# Design review: a minibinder against a CRISPR-associated endoribonuclease

The target was a CRISPR-associated endoribonuclease from Streptococcus.

Target sequence: MQLLIELQKIDQFILPVNYNYLLQSMIYNLLKNKEDLSAQLHERGYQLEDKHFKLFTFSLLQGQYKMRGKRIEFLDKVRFEIRTIDQSILFTIAEALSNLDELRIGRNLVKILNVKIEQKKLTGTSYKIRMISPLVVRSTDPETKKTLYYNPFDMEFKSRIMENLERKYQAYYHKVPTGRFDIEPINFSLKNKFVTRYKGYLITGWRGEFEIRGDAEVLDFLYQVGLGEKNSMGFGMFVIEE

Starting binder: MYTEEELDKMLDTLQAMVKILIDMIDAINEGNYSEEERKRRIRAVFRAQTQVIDVINEVEAMKDQ

Co-folded model of the target and the binder:
């Protein structure tokens, strides 16, 4: 399910360019209206072994903007999207928004213009997609604690996406995904690299277009929760291209 | 005690109610209401939606028995 939110600046709407953590903080504040859900989601989420998945993702703010060094100024309306497989998360956020006229993002107060719920499902087995939040593919060495980020040409790229998909899917459905999932970059360039800072550490992700193939249920799952890692930090959201 | 099939039928009915309430949100937003009246109607629908979701969660908990 998808929650589509339109916001209007009231005064200035200026954020640091690395604003993902502010959007995440705002989402968790909205979830506080249901304390048990907020606490459970913040600390545990959906569990598989020693892995925890929140099973939601969100977009960057989409609208007219002006860069001001390490800051971004939004000039008018912005659109914001949250997706999840978990209806309780989606409707808790929607209800909280319906009780507000204004929303705080960082130090900015913005007007809520519209809140819409969509129930888009993917029914096909092959899509051209475009990432509207970066695709993060990584591994962490359990011994050294070193994190490696993979680009679409790395041999490990597909296998790490598959491992992440299998874990998220199994954490929610309690079964392994059926069939094969495949992903290929379309016109990939190192210009598609996206680097951002989140709470003192760097995250590398990839923008651009991909072709995805798999069973409809698997592709739909990824559409709802996000592709790759760090979904609940605002990564891995994609749209369908022609 | 409910069978797995009975619980699945209950969930199907409850999910159909979720869809109806979402369609009502769209209808209210597309309607010719004042901003205050639209907000009032939207809040009432979301209150009903919360109750439907709570019942869905209870039925799903029965399946985990």
């Amino acid at each position: 399910m998808q929650l589509l939110i339109e916001l209007q600046k009231i005064d200035q709407f200026i954020l640091p360019v690395n604003y993902n953590y502010l959007l995440q903080s705002m989402i968790y504040n909205l979830l506080k209206n249901k304390e048990d859900l907020s606490a459970q989601l913040h600390e545990r989420g959906y569990q598989l072994e020693d892995k925890h998945f929140k099973l939601f993702t969100f977009s960057l703010l989409q609208g007219q903007y002006k860069m001001r060094g390490k800051r971004i100024e939004f000039l008018d309306k912005v659109r914001f999207e949250i997706r999840t497989i978990d209806q309780s998360i989606l409707f808790t956020i929607a209800e909280a928004l319906s009780n507000l006229d204004e929303l705080r993002i960082g130090r900015n107060l913005v007007k809520i213009l519209n809140v819409k719920i969509e129930q888009k499902k993917l029914t096909g087995t092959s899509y051209k997609i475009r990432m509207i939040s970066p695709l993060v593919v990584r591994s962490t060495d359990p011994e050294t604690k070193k994190t490696l980020y993979y680009n679409p040409f790395d041999m490990e790229f597909k296998s790490r996406i598959m491992e992440n998909l299998e874990r998220k899917y199994q954490a929610y459905y309690h079964k392994v995904p059926t069939g094969r999932f495949d992903i290929e970059p379309i016109n990939f360039s190192l210009k598609n690299k996206f680097v951002t800072r989140y709470k003192g550490y760097l995250i590398t992700g990839w923008r651009g277009e991909f072709e995805i193939r798999g069973d409809a249920e698997v592709l739909d799952f990824l559409y709802q929760v996000g592709l790759g890692e760090k979904n609940s930090m605002g990564f891995g959201m994609f749209v369908i291209e022609e | 005690m409910y069978t797995e099939e009975e619980l699945d039928k209950m969930l199907d009915t409850l999910q159909a109610m979720v869809k109806i309430l979402i369609d009502m949100i769209d209808a209210i937003n597309e309607g010719n209401y004042s901003e205050e009246e639209r907000k009032r109607r939207i809040r009432a629908v979301f209150r009903a939606q919360t109750q439907v979701i709570d019942v869905i969660n209870e039925v799903e908990a029965m399946k985990d028995q």

All structures and binding changes described here were predicted by computation rather than measured.

## The surface around target F91 and Q119

The first variant carried I22H, replacing a helix 1 isoleucine that rested against target F91, I117 and Q119. The mutation was predicted to diminish binding sharply. The binder could no longer be placed on the target with confidence, so the contacts offered no explanation, though polar histidine may be a poor partner for the hydrophobic F91 and I117. The starting design remained the parent.

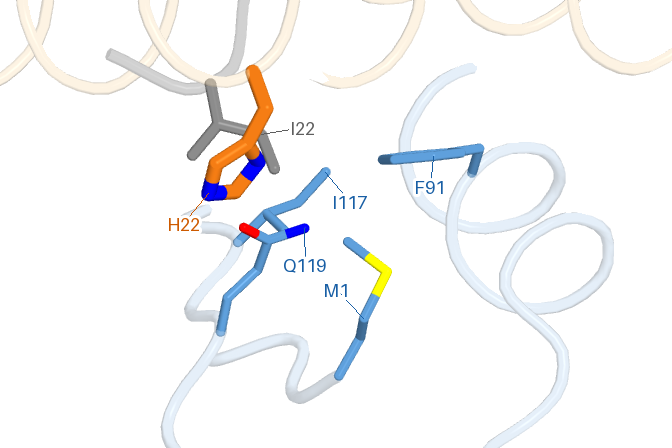
Binder mutation I22H, with the old side chain in gray, the new one in orange, and target M1, F91, I117 and Q119 in blue. Here and below, any dashes link polar atoms that lie close in one sampled model; the text follows the consensus of the predictions, so the two can differ.

On helix 2, Q49M replaced a glutamine that lay against target F91. This variant was a far better predicted binder and became the parent. Methionine kept that contact, and its flexible, nonpolar chain probably suited the aromatic ring better than an amide did. Elsewhere, binder D26 gained a salt bridge to target K116, binder D54 lost one to target K34, and binder E35 came near the similarly charged target D101.

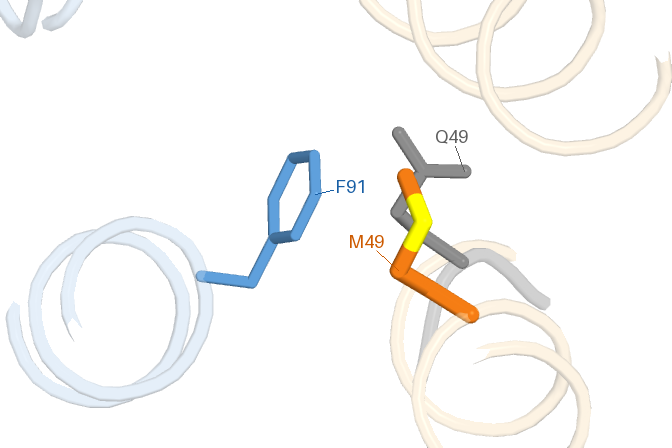
Binder mutation Q49M beside target F91.

M49L exchanged that methionine on target F91 for leucine. The change was predicted to be deleterious, and M49 stayed. Leucine still met the ring, and contacts appeared elsewhere, including one between binder F46 and target V115. Hydrophobicity alone seemed insufficient here: a branched side chain may have fitted the ring less comfortably than an unbranched one.

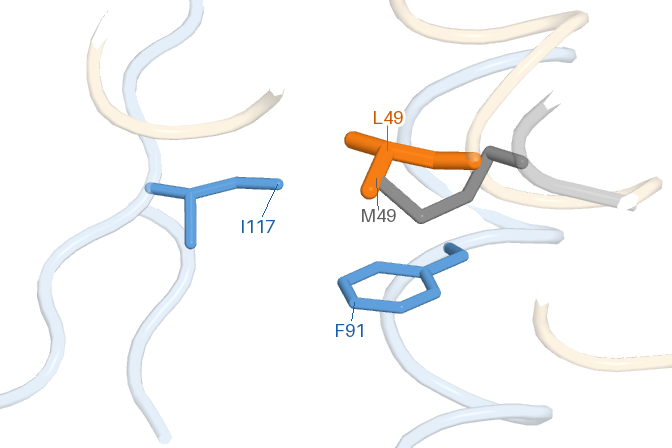
Binder mutation M49L with target F91 and I117.

K19R altered a helix 1 lysine that only grazed target Q119. Predicted binding was essentially unchanged, and the mutation was not kept. Arginine made the same marginal contact, as might be expected of a charge-preserving swap at the edge of an interface.

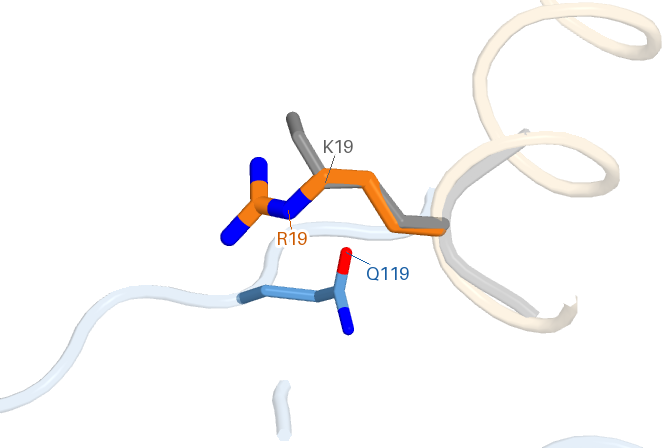
Binder mutation K19R near target Q119.

## The target's helical face, from Q87 to N99

In the parent, R43 on helix 2 just brushed target N99, and R43H put a histidine there. The result was a much poorer predicted binder. Histidine hydrogen-bonded to target S98 and sat against N99, but the salt bridge from binder D26 to target K116 disappeared. The new contacts apparently could not make up for losing a long, positive side chain near a surface bearing the acidic target residues E95 and D101.

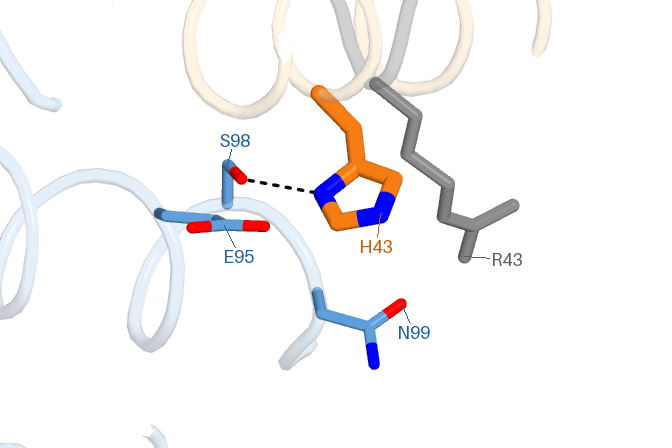
Binder mutation R43H with target E95, S98 and N99.

V18I added one carbon to a helix 1 valine that touched target F91. It was predicted to be strongly deleterious. Isoleucine still reached F91, while binder D54 regained its salt bridge to target K34 and binder D26 lost its own to target K116. Such scattered changes suggested that even a little extra bulk shifted how the binder sat.

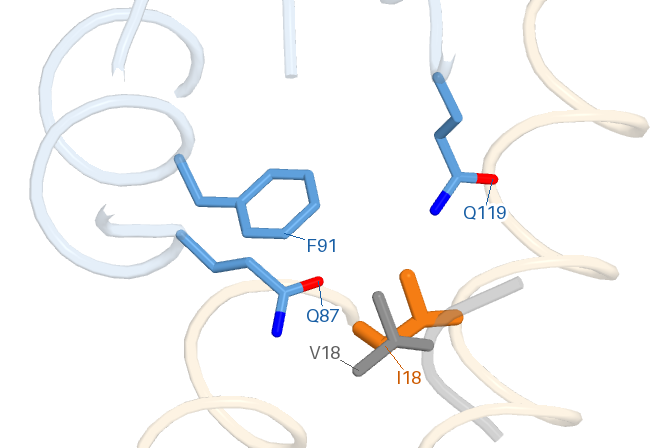
Binder mutation V18I with target Q87, F91 and Q119.

Binder I53 on helix 2 nestled against target Q87, S88 and F91. Replacing it with tyrosine, I53Y, was predicted to diminish binding greatly. Tyrosine hydrogen-bonded to S88 and still touched F91, but it gave up Q87, and binder I22 came away from F91. The large ring may have been hard to accommodate, despite its hydrogen bond.

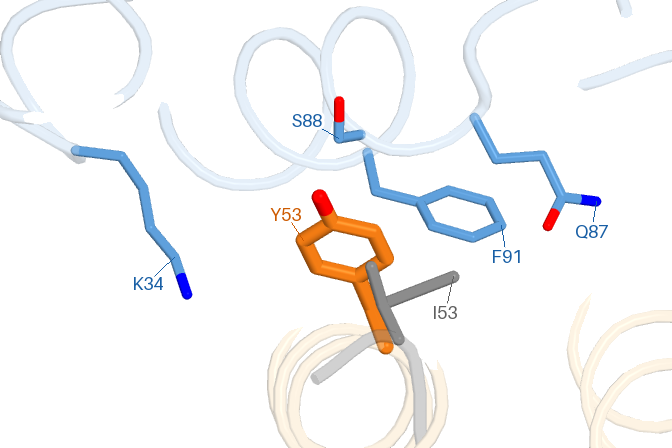
Binder mutation I53Y among target K34, Q87, S88 and F91.

R43Y returned to the arginine that skimmed target N99. This variant was a far poorer predicted binder than the parent. Tyrosine spread across target E95, S98 and N99, yet the bridge between binder D26 and target K116 was again absent. As with histidine, a ring with more local contact seemed a poor substitute for a flexible, charged chain.

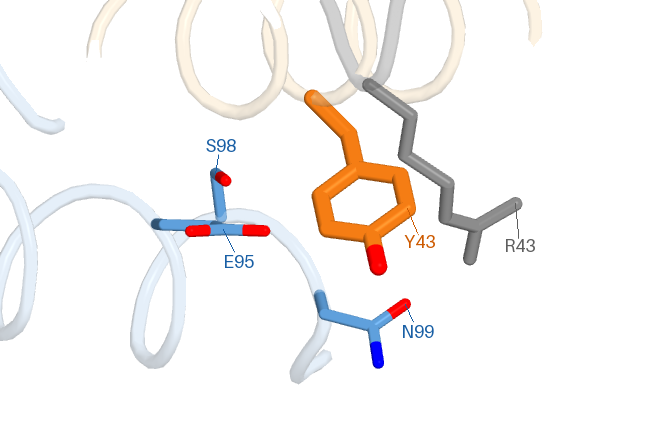
Binder mutation R43Y with target E95, S98 and N99.

I53A trimmed the isoleucine that contacted target Q87, S88 and F91 to a methyl group. The mutation was predicted to be deleterious and was set aside. Alanine retained only F91. Binder N29 gained a hydrogen bond to target N114, but leaving Q87 and S88 without a partner at this position probably cost more.

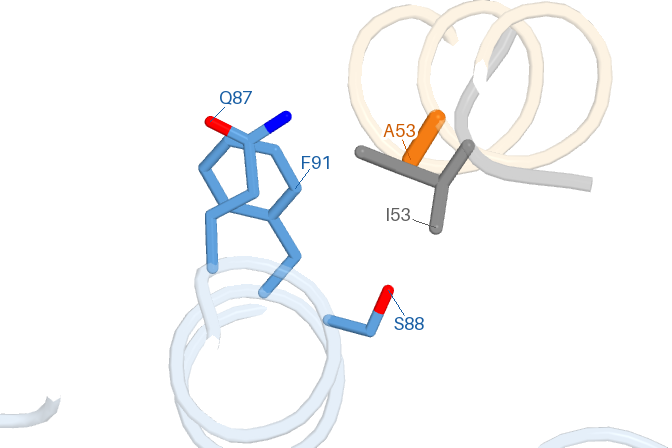
Binder mutation I53A with target Q87, S88 and F91.

I53N put a small amide in place of the same isoleucine, against target Q87, S88 and F91. It was predicted to boost binding, and this variant, carrying both Q49M and I53N, became the parent. Asparagine hydrogen-bonded to Q87 and S88 while staying against F91, so it plausibly satisfied the polar residues without adding bulk. Binder E35 also traded its proximity to target D101 for a salt bridge with target K111, binder N29 bonded to target N114, and binder F46 reached target V115. These changes may have contributed, although binder I22 lost touch with F91.

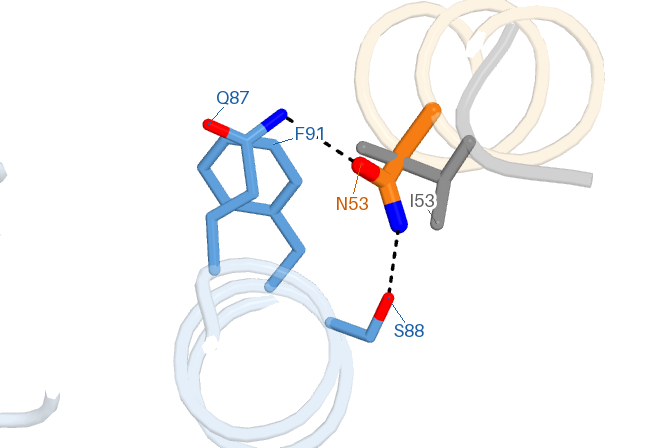
Binder mutation I53N with target Q87, S88 and F91.

## Target F91 and its polar surroundings

R47K changed a helix 2 arginine that made only glancing contact with target E95. The swap was predicted to be neutral, and the parent was retained. Lysine was just as peripheral and preserved the charge, which probably explained the tolerance. The hydrogen bond from binder Q15 to target Q87 dropped out with no evident penalty.

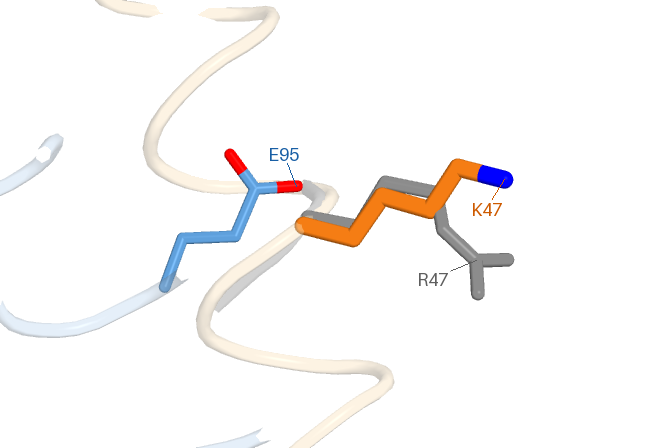
Binder mutation R47K near target E95.

In this parent, M49 lay against both target F91 and I117, and M49W replaced it with tryptophan. That made a poorer predicted binder. The indole touched target S88 and F91 but not I117, and the links from binder N29 to target N114 and from binder E35 to target K111 were lost. A broad, rigid ring probably could not follow the surface as methionine did.

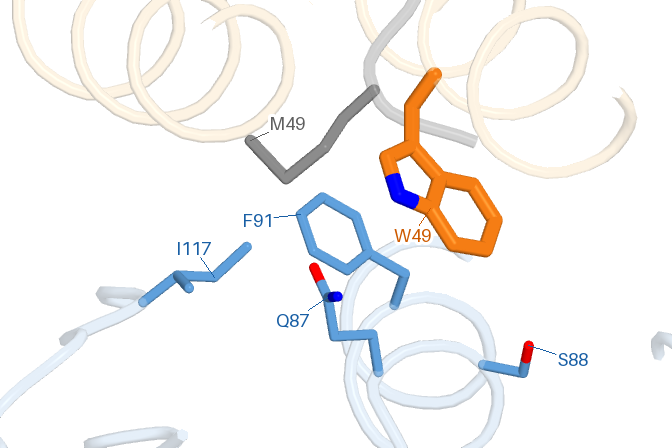
Binder mutation M49W with target Q87, S88, F91 and I117.

M49Y placed tyrosine where methionine had spanned target F91 and I117. It was predicted to diminish binding severely. Tyrosine contacted F91 alone, binder F46 left target V115, and hydrogen bonds vanished between binder T50 and target E95 and between binder N29 and target N114. Poor shape fit was again a likely cause, though the contacts did not settle why tyrosine fared worse than the larger tryptophan.

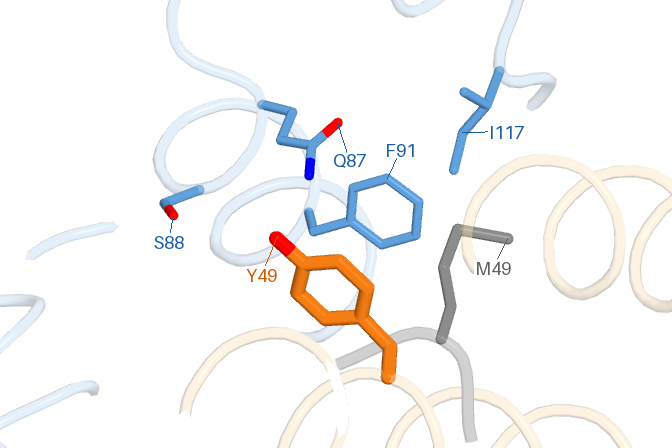
Binder mutation M49Y with target Q87, S88, F91 and I117.

V18L lengthened the helix 1 valine beside target F91. The variant was a poorer predicted binder, so valine stayed. Leucine maintained the F91 contact, while binder Q15 lost its hydrogen bond to target Q87. Because that bond had also gone in the neutral R47K variant, extra bulk was the likelier cause, in keeping with V18I.

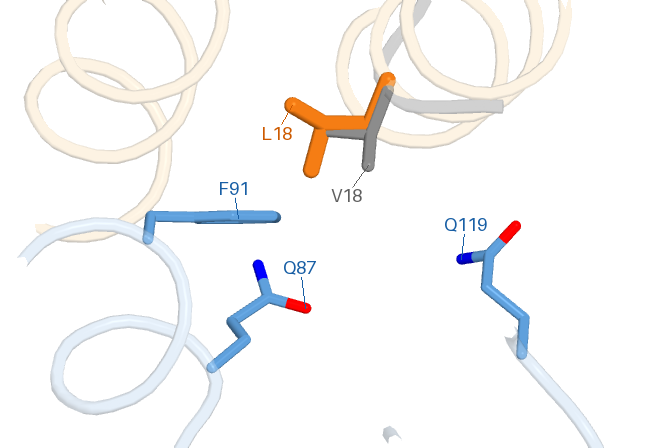
Binder mutation V18L with target Q87, F91 and Q119.

R43K replaced an arginine that, in this parent, leaned on target N99 and hydrogen-bonded to it. Predicted binding stayed about level, and the mutation was not carried forward. Lysine preserved the hydrogen bond, although the one between binder Q15 and target Q87 was lost. Set beside histidine and tyrosine, this suggested that a long, flexible, positive side chain mattered more than arginine itself.

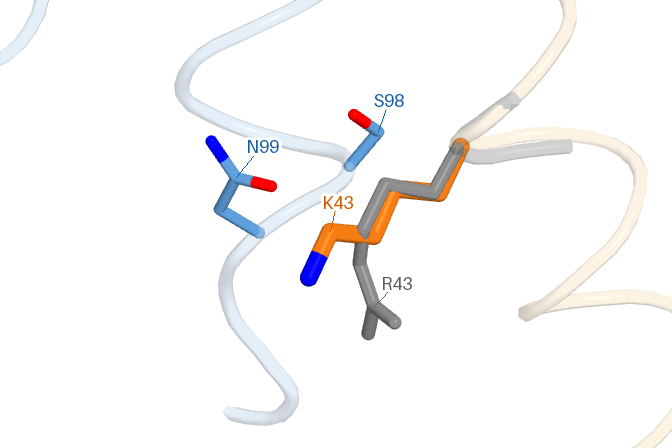
Binder mutation R43K with target S98 and N99.

## The interface as a whole

The best design combined Q49M and I53N and was a far better predicted binder than the start, with a confidently modelled interface.

Final binder: MYTEEELDKMLDTLQAMVKILIDMIDAINEGNYSEEERKRRIRAVFRAMTQVNDVINEVEAMKDQ

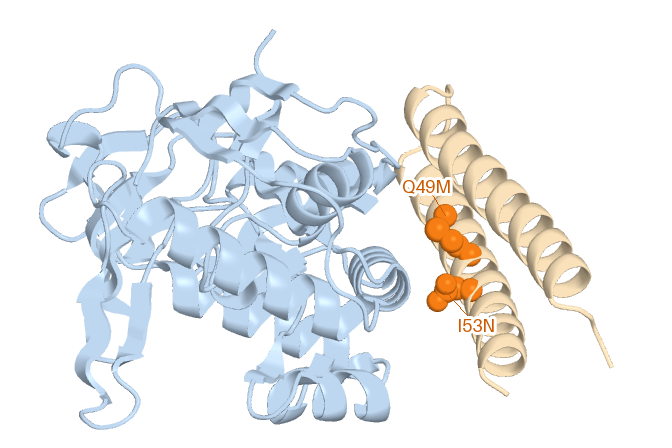
The final complex, with the target in pale blue, the binder in pale orange, and the side chains changed by Q49M and I53N as orange spheres.

The predictions favored a closely fitted nonpolar center over target F91 and I117. At binder position 49, flexible methionine outperformed glutamine, leucine, tryptophan and tyrosine. Position 18 preferred valine to its larger relatives, and position 22 preferred hydrophobic isoleucine to histidine. Binder F46 covered target A94, E95, S98, V115 and I117, but was never varied.

Around that center, the predictions favored a compact amide at binder position 53, able to bond with both target Q87 and S88, and arginine or lysine at position 43. Either basic residue also served at peripheral positions 19 and 47. In the final model, binder E35, K39 and D54 formed salt bridges with target K111, D101 and K34, respectively, while binder Q15, N29, T50 and N57 hydrogen-bonded to target Q87, N114, E95 and S88. None of those binder residues was tested by mutation.

The changes to avoid, by these predictions, were aromatic rings at binder positions 43, 49 and 53, histidine at 22, added bulk at 18 and truncation at 53. Several poorer predicted binders gained contacts, so matching size, flexibility and charge to each site appeared a better guide than adding contact for its own sake.